# Side-chain replacements in an antibody Fv against a DUF3168 protein

The target was a DUF3168 domain-containing protein from Hyphomicrobiales.

Target sequence: MPSIETQIWLALKGRVQALVLSPTLPIAWPNETYIPSPTQNYLRVTHVPNVNRRLFIGSTEPHQRIGLLQVDVFAKKNQDASVAAEIAGQVAAWFPTDLRLTYGTVAVRITKAPDVAQAIADDTHWLVPTSVEYECFA

Starting Fv, with heavy (HC) and light (LC) chains each numbered sequentially: VH: EVQLVESGGGLVQPGGSLRLSCAASGFEVRYYYMHWVRQAPGKGLEWVAAINAYNGNMYYADSVKGRFTISADTSKNTAYLQMNSLRAEDTAVYYCSRLTPNSSENVWGQGTLVTVSS VL: DIQMTQSPSSLSASVGDRVTITCRASQDIYDYLAWYQQKPGKAPKLLIYSADKLKSGVPSRFSGSRSGTDFTLTISSLQPEDFATYYCQQLYWLPWTFGQGTKVEIK

Predicted starting complex, target first:
């Protein structure tokens, strides 16, 4: 059985892998090589564990483990602004508040509606950051 | 364990209607796209419809648009396919499935037979 | 809609043979292709996802590959349990269309 930290990542990864879009977008996974095409939209996934909060006095009690799953939408340039916004909106809807994701001994819960940030231009794409906050008691 | 069980198939006359059910266990349909795929006797697989039960997004194959309606009842953890104006070419085993494009986490039911004949 | 042209529609082979089945997509689908095995009276069973990734528990004699819009399923040494019908499915654009199938029969 993997560590708690790995189980949290695998639960989140599994949800991203299940994402349905039409067309299907490629996913740039953490620590895996991905070479973007300037003519193709894609997603970049980053896992940002944040804090573990002690909720109980007992030394063997579970902590509240909080973090972010970052799903950045990279939309190719020279499209109507609604294209990137729509992709980001569908990503956000894929992670609704109170969604529970299980792997092994952990259950990860999405704690609020994901944040869709203002688009940022880079050299070849428009980037729309989409941040998914989660918690796990373990 | 993750499981899908179809029901509601049977014999129906052309122009008739049937409603298929797909009961899910081991996961909540409200968080996934549920699909219907059919296979006519001796023929290949044909994708029919999909629904995201959380937001209600629905997709249909052209061969069934306007005649079939996909739906889901999240309180019963069940997807449905309402089939109206049935034709002989709709005769098939109908599978419900949970399909994903980027993983090996596909789930299929065992299918339910719909026969459309006079 | 994306058309998937699968060939051959059937083939005869002996145990131990190397078997190759191909699918061609009518437009670029990148690596969003799955291969299924189906035996009579059963639901399809996933073998390969993302064009070349083997599902856990599937024997290593199965492999998939992609060259542009051409996709290949290879069985390196055919076994008695491999006599079945094989389907490809594109998962790039809805509707997620299938190839027409390839029946692999005992020679």
């Amino acid at each position: 059985m993997p560590s708690i930290e790995t189980q949290i990542w695998l639960a989140l990864k599994g949800r991203v892998q299940a994402l349905v879009l039409s067309p299907t977008l490629p996913i740039a996974w953490p620590n895996e090589t991905y070479i973007p095409s300037p003519t193709q939209n894609y997603l970049r996934v980053t896992h940002v564990p944040n804090v573990n909060r002690r909720l109980f006095i007992g030394s063997t009690e579970p902590h509240q483990r909080i973090g972010l799953l970052q799903v950045d939408v990279f939309a190719k340039k020279n499209q109507d602004a609604s294209v990137a916004a729509e992709i980001a909106g569908q990503v956000a809807a894929w992670f609704p508040t109170d969604l529970r994701l299980t792997y092994g001994t952990v259950a990860v819960r999405i704690t609020k509606a994901p944040d869709v940030a203002q688009a940022i231009a880079d050299d070849t794409h428009w980037l729309v950051p989409t941040s998914v906050e989660y918690e796990c008691f373990a | 364990e993750v499981q899908l069980v179809e029901s509601g198939g049977g014999l129906v006359q052309p122009g008739g209607s049937l409603r298929l059910s797909c009961a899910a266990s081991g996961f909540e349909v409200r968080y996934y796209y549920m699909h219907w795929v059919r296979q006519a006797p001796g023929k290949g697989l044909e994708w029919v419809a999909a629904i995201n039960a959380y937001n209600g997004n629905m997709y249909y194959a052209d061969s069934v648009k306007g005649r079939f309606t996909i739906s889901a009842d999240t309180s019963k953890n069940t997807a449905y396919l309402q089939m109206n104006s049935l034709r002989a070419e709709d005769t098939a085993v109908y599978y419900c499935s949970r399909l994903t494009p980027n993983s090996s986490e596909n789930v299929w039911g065992q299918g339910t037979l719909v026969t459309v004949s006079s | 809609d994306i058309q998937m042209t699968q060939s051959p529609s059937s083939l005869s082979a002996s145990v131990g043979d190397r078997v190759t089945i191909t699918c061609r997509a009518s437009q670029d689908i990148y690596d969003y292709l799955a291969w299924y095995q189906q035996k009579p009276g059963k639901a399809p069973k996933l073998l390969i996802y993302s064009a070349d990734k083997l599902k856990s528990g599937v024997p290593s004699r199965f492999s998939g590959s992609r060259s542009g819009t051409d996709f290949t399923l290879t069985i390196s040494s055919l076994q008695p349990e491999d006599f079945a019908t094989y389907y490809c499915q594109q998962l790039y654009w809805l509707p997620w269309t299938f190839g027409q199938g390839t029946k692999v029969e005992i020679k």

All structures were computed, and every statement about binding is a prediction from a modeled interface rather than a measurement.

## HC Y32S/Y33I/T100N

HC Y32S/Y33I/T100N was predicted to impair binding. In the parent (the best design so far), HC Tyr33 lay against target Val20 and Trp94, HC Thr100 met target Ala18, and HC Tyr32 only grazed the surface. The mutant could not be placed reliably, and no single replacement could be blamed.

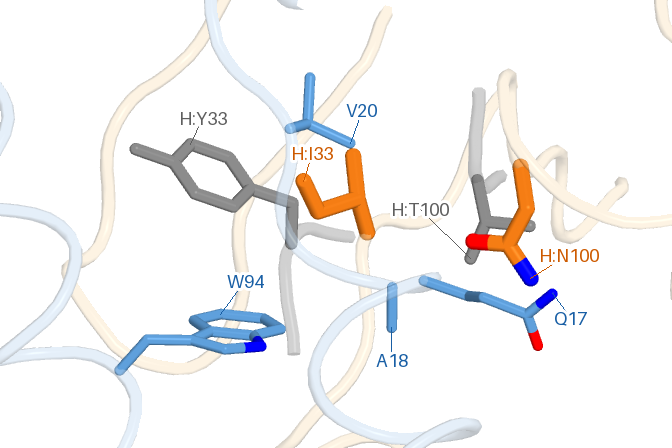
HC Y33I/T100N near target Gln17, Ala18, Val20 and Trp94, with old side chains gray, new ones orange and target residues blue. In every panel, a dashed line is a polar contact in that particular model; only those that persist from model to model count as bonds in the text.

## HC Y54Q

HC Y54Q was predicted to destabilize the complex greatly. HC Tyr54 had rested on target Pro96, and the mutant had no dependable docked structure. Aromatic rings stack well on proline, an interaction that flexible, polar glutamine probably could not supply.

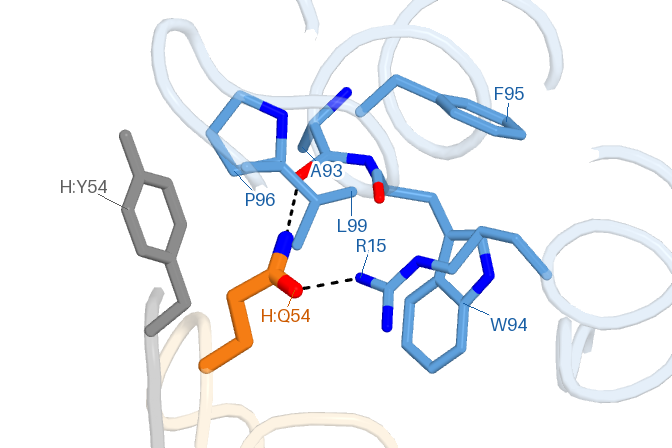
HC Y54Q beside target Trp94, Pro96 and Leu99.

## LC Y30N

Predicted binding was essentially unchanged by LC Y30N. Tyrosine had leaned on target Gln40, whereas asparagine only brushed Gln40 and Pro26, suggesting that this contact contributed little. The starting design remained the parent.

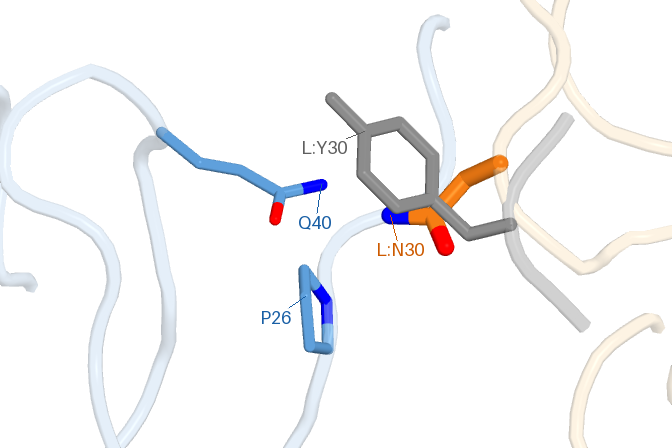
LC Y30N with target Pro26 and Gln40.

## HC Y31P/T100W and LC Y32S

HC Y31P/T100W with LC Y32S was expected to reduce affinity sharply. HC Tyr31 had covered target Pro96 and Leu99 while its backbone hydrogen-bonded to Arg15. HC Thr100 had touched target Ala18, and LC Tyr32 had engaged target Thr24 and the Leu25 backbone. No reliable arrangement emerged for the mutant. Backbone restriction by proline, crowding by tryptophan and lost packing with serine were all plausible causes.

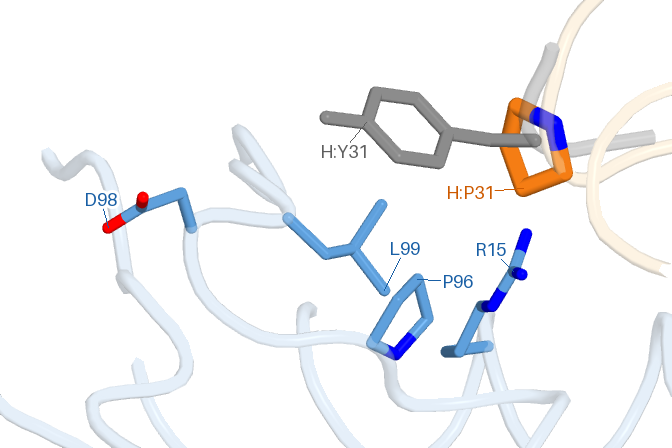
HC Y31P overlaid on the parent's pose, near target Arg15, Pro96 and Leu99.

## LC L94R

LC L94R was predicted to impair binding severely. LC Leu94 had contacted target Ser22 through both packing and a main-chain hydrogen bond. The mutant's placement was uncertain, but a charged side chain may have been costly to bury there.

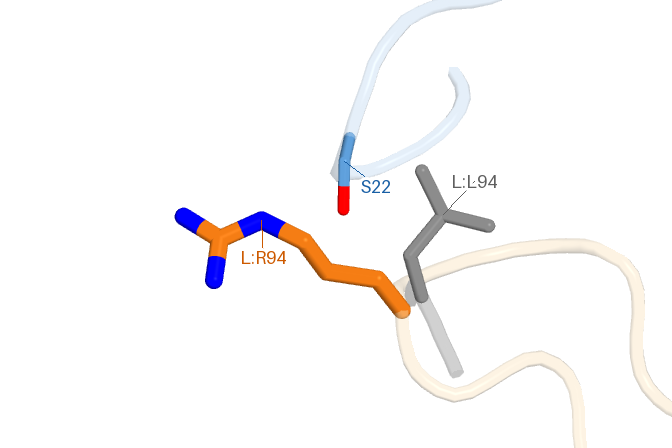
LC L94R overlaid on the parent's pose, beside target Ser22.

## LC Y30N/Y32F/W93N

LC Y30N/Y32F/W93N was predicted to stabilize the complex and became the parent. LC Phe32 gave up tyrosine's hydrogen bond to the target Leu25 backbone but extended its packing from Thr24 to Leu25 and Pro26. LC Asn93 hydrogen-bonded to target Ser22, where tryptophan had only packed, and retained contact with Pro23. Nearby, LC Tyr92 stopped packing against target Thr24.

LC Asn30 again hardly reached the target. Because that replacement had been neutral alone, the gain probably came from one or both of the others.

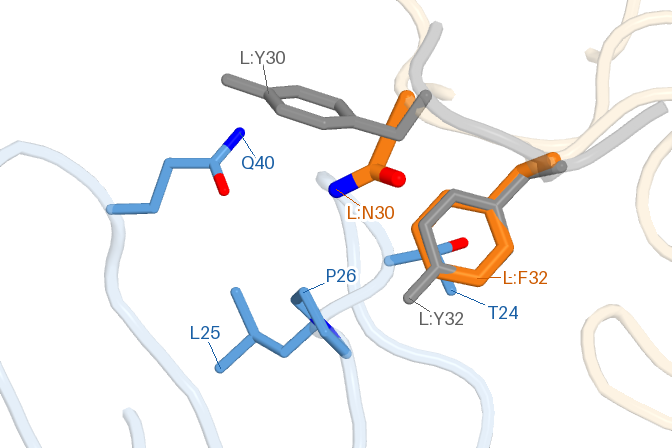
LC Y30N/Y32F with target Thr24, Leu25, Pro26 and Gln40.

## HC Y31K

With HC Y31K, predicted binding was reduced. Lysine kept the backbone hydrogen bond to target Arg15 and added one to the Arg100 backbone, but abandoned Pro96 and Leu99. HC Asn102 also lost contact with target Gln17. The new polar bond apparently did not repay the lost packing.

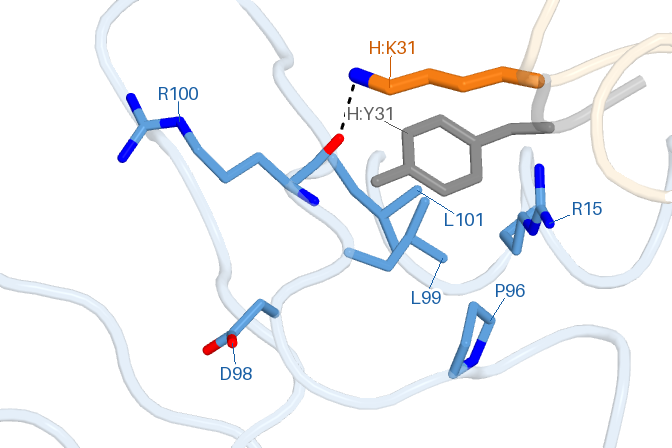
HC Y31K among target Arg15, Pro96, Leu99 and Arg100.

## HC N102Y

HC N102Y was expected to enhance affinity and was carried forward. Asparagine had packed only against target Gln17. Tyrosine also reached Leu19, Thr24, Leu25 and Ile27 in the adjoining loop and hydrogen-bonded to the Leu25 backbone. HC Thr100 meanwhile traded packing on target Ala18 for a hydrogen bond to the Gln17 backbone. A large ring with a polar tip seemed well matched to this mixture of aliphatic side chains and accessible main chain.

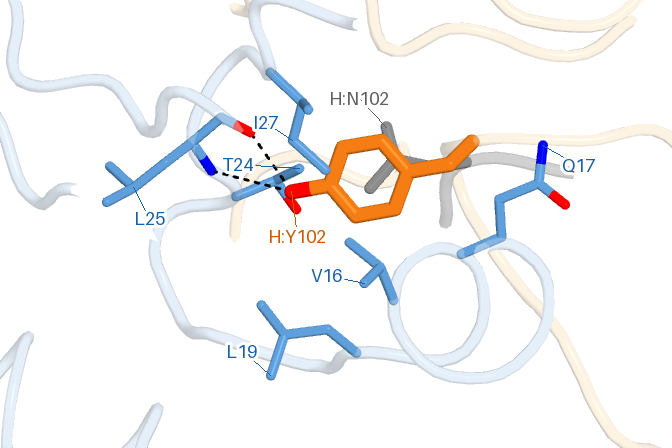
HC N102Y with target Gln17, Leu19, Thr24, Leu25 and Ile27.

## HC Y102R

HC Y102R was predicted to destabilize the complex. Arginine hydrogen-bonded to the backbones of target Gln17, Leu19 and Leu25, but its packing was confined to Gln17 and Ile27. HC Thr100 also lost its bond to target Gln17. The site appeared to value aromatic coverage above additional hydrogen bonds.

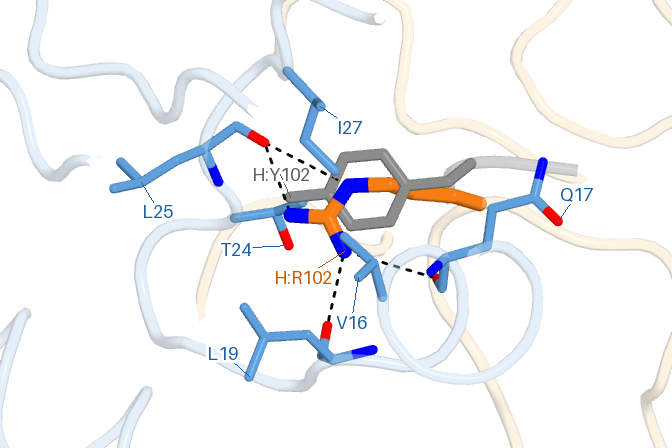
HC Y102R near target Gln17, Leu19, Leu25 and Ile27.

## HC Y102S

Predicted binding was greatly reduced by HC Y102S. Serine touched only target Gln17, and the HC Thr100 hydrogen bond again disappeared. Serine was presumably too short to reach the loop that tyrosine, and in part arginine, had covered.

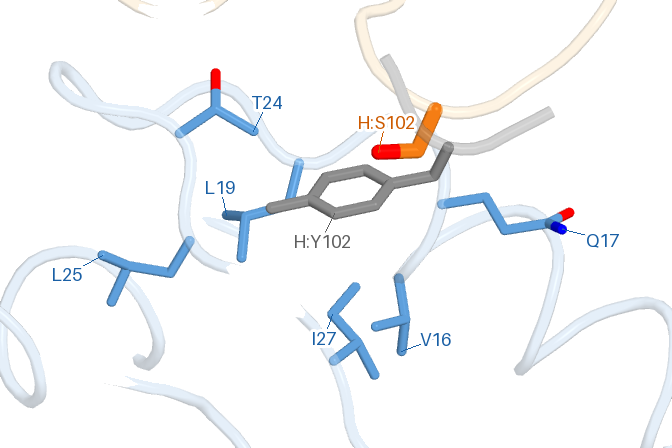
HC Y102S with target Gln17, Leu19, Thr24 and Ile27.

## LC L94F

LC L94F was predicted to improve binding, and this mutant became the parent. Phenylalanine preserved the packing and backbone hydrogen bond with target Ser22 while extending to Val20. LC Tyr92 also regained its packing against target Thr24. Together with the arginine result, this suggested a preference for nonpolar bulk over length alone.

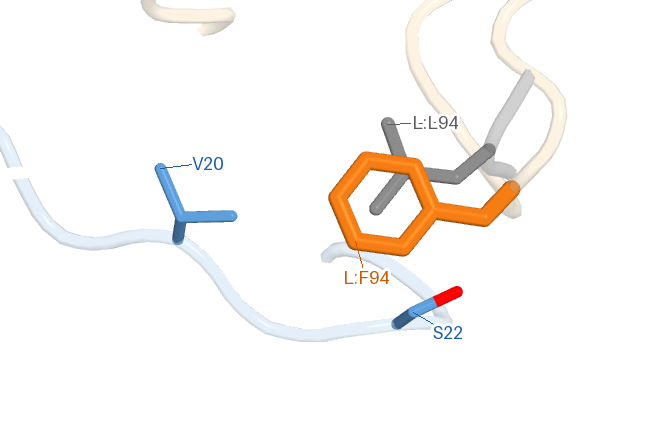
LC L94F beside target Val20 and Ser22.

## LC Y92F

LC Y92F was expected to reduce affinity markedly. LC Tyr92 had lain against target Pro23 and Thr24, hydrogen-bonding to the latter through its backbone. The mutant yielded no trustworthy model of the complex. Phenylalanine could in principle have kept these contacts, so they did not explain the cost of removing the hydroxyl.

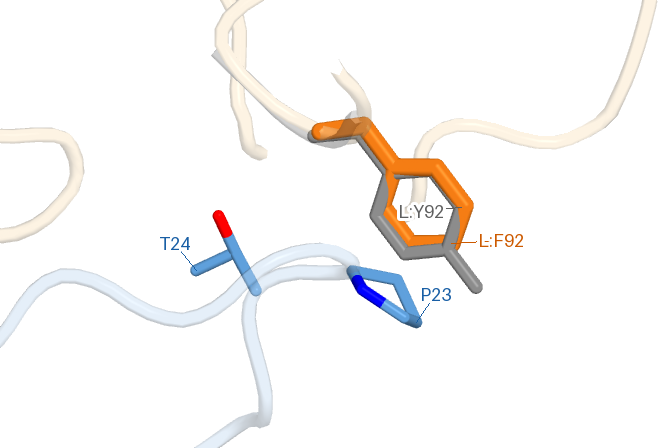
LC Y92F overlaid on the parent's pose, beside target Pro23 and Thr24.

## HC Y31R

HC Y31R was predicted to impair binding. Arginine held on to target Arg15 and Leu99 but not Pro96. Elsewhere, LC Asp28 gained a hydrogen bond to target Gln40, and HC Tyr102 lost contact with target Leu19. As with lysine, removing the ring from Pro96 was a likely cause.

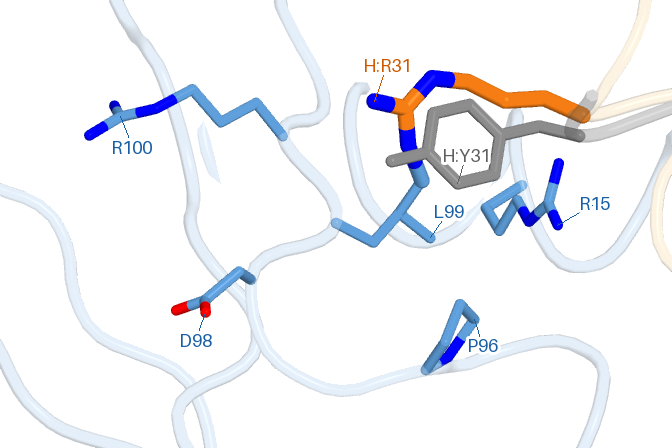
HC Y31R near target Arg15, Pro96 and Leu99.

## HC Y33R

HC Y33R was predicted to destabilize the complex substantially. Tyrosine had bridged target Val20 and Trp94, whereas arginine met only Val20. Losing the aromatic contact and bringing charge to a hydrophobic patch may both have mattered.

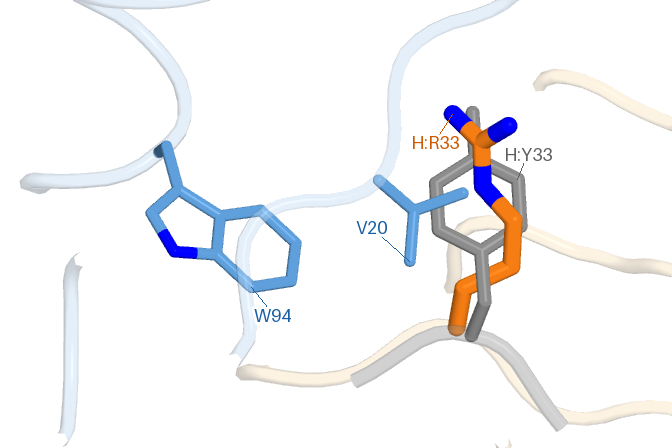
HC Y33R with target Val20 and Trp94.

## HC Y102N and LC F32Y/N93D

For HC Y102N with LC F32Y/N93D, predicted binding was much reduced. HC Asn102 merely skimmed target Gln17 and Thr24, and LC Tyr32 kept target Thr24 but lost Leu25 and Pro26. LC Asp93 reproduced asparagine's contacts while adding a charge.

HC Thr100 reverted from bonding with target Gln17 to packing on Ala18, HC Tyr32 lost target Ala18, and LC Phe94 lost target Val20. Thinner coverage of the loop probably mattered, although the replacements' shares could not be separated.

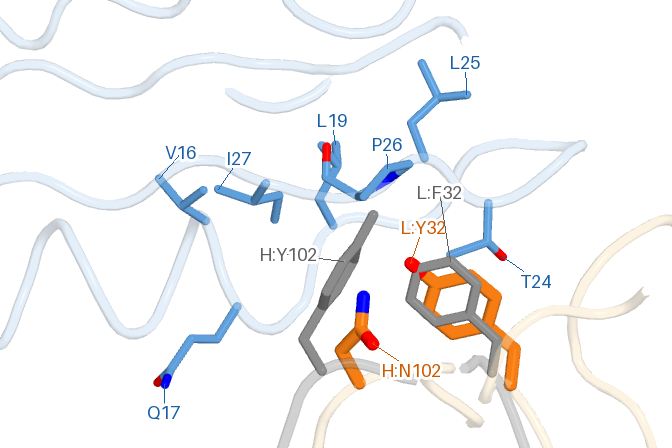
HC Y102N and LC F32Y with target Gln17, Thr24, Leu25 and Pro26.

## HC Y33A/Y54W and LC F32Y

HC Y33A/Y54W with LC F32Y was expected to reduce affinity, and the parent was retained. HC Ala33 kept target Val20 but lost Trp94, while HC Trp54 lay on target Ala93 and Trp94 instead of Pro96. LC Tyr32 recovered its hydrogen bond to the target Leu25 backbone but no longer packed against Leu25 or Pro26. The new contacts apparently did not offset the combined losses.

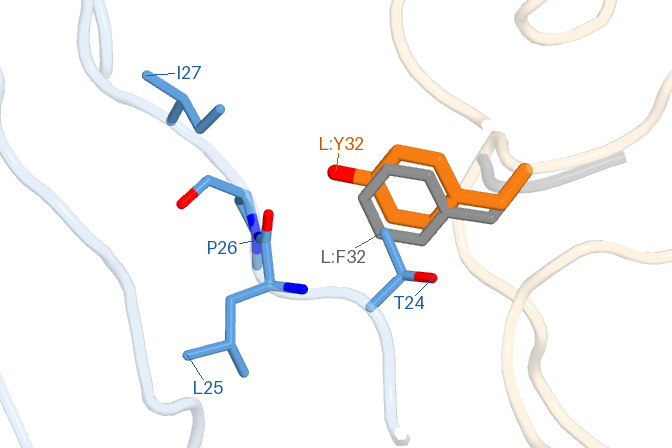
LC F32Y beside target Thr24, Leu25 and Pro26.

## The final design

The best design carried HC N102Y and LC Y30N/Y32F/W93N/L94F. Its predicted binding was greatly improved over the start, and its interface was modeled with confidence.

Final sequence: VH: EVQLVESGGGLVQPGGSLRLSCAASGFEVRYYYMHWVRQAPGKGLEWVAAINAYNGNMYYADSVKGRFTISADTSKNTAYLQMNSLRAEDTAVYYCSRLTPYSSENVWGQGTLVTVSS VL: DIQMTQSPSSLSASVGDRVTITCRASQDINDFLAWYQQKPGKAPKLLIYSADKLKSGVPSRFSGSRSGTDFTLTISSLQPEDFATYYCQQLYNFPWTFGQGTKVEIK

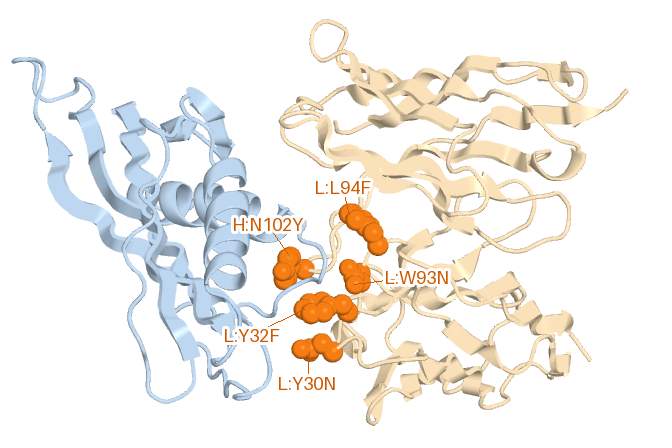
The whole final complex, with the target pale blue, the binder pale orange and side chains that differ from the start as orange spheres.

## What the target asked of a binder

The predictions favored aromatic coverage of the target loop from Leu19 to Ile27. HC Tyr102 combined broad packing with a bond to the target backbone, and LC Phe94 reached target Val20. LC Phe32 and the small, polar LC Asn93 were favored as part of a combination. LC position 92 needed tyrosine over phenylalanine for unexplained reasons, whereas LC position 30 tolerated asparagine.

On the surface formed by target Val20, Trp94, Pro96 and Leu99, the predictions favored keeping HC Tyr31, Tyr33 and Tyr54. They disfavored small or flexible polar side chains at HC positions 54 and 102, and positive charge at HC positions 31, 33 and 102 or LC position 94, even where it brought new hydrogen bonds.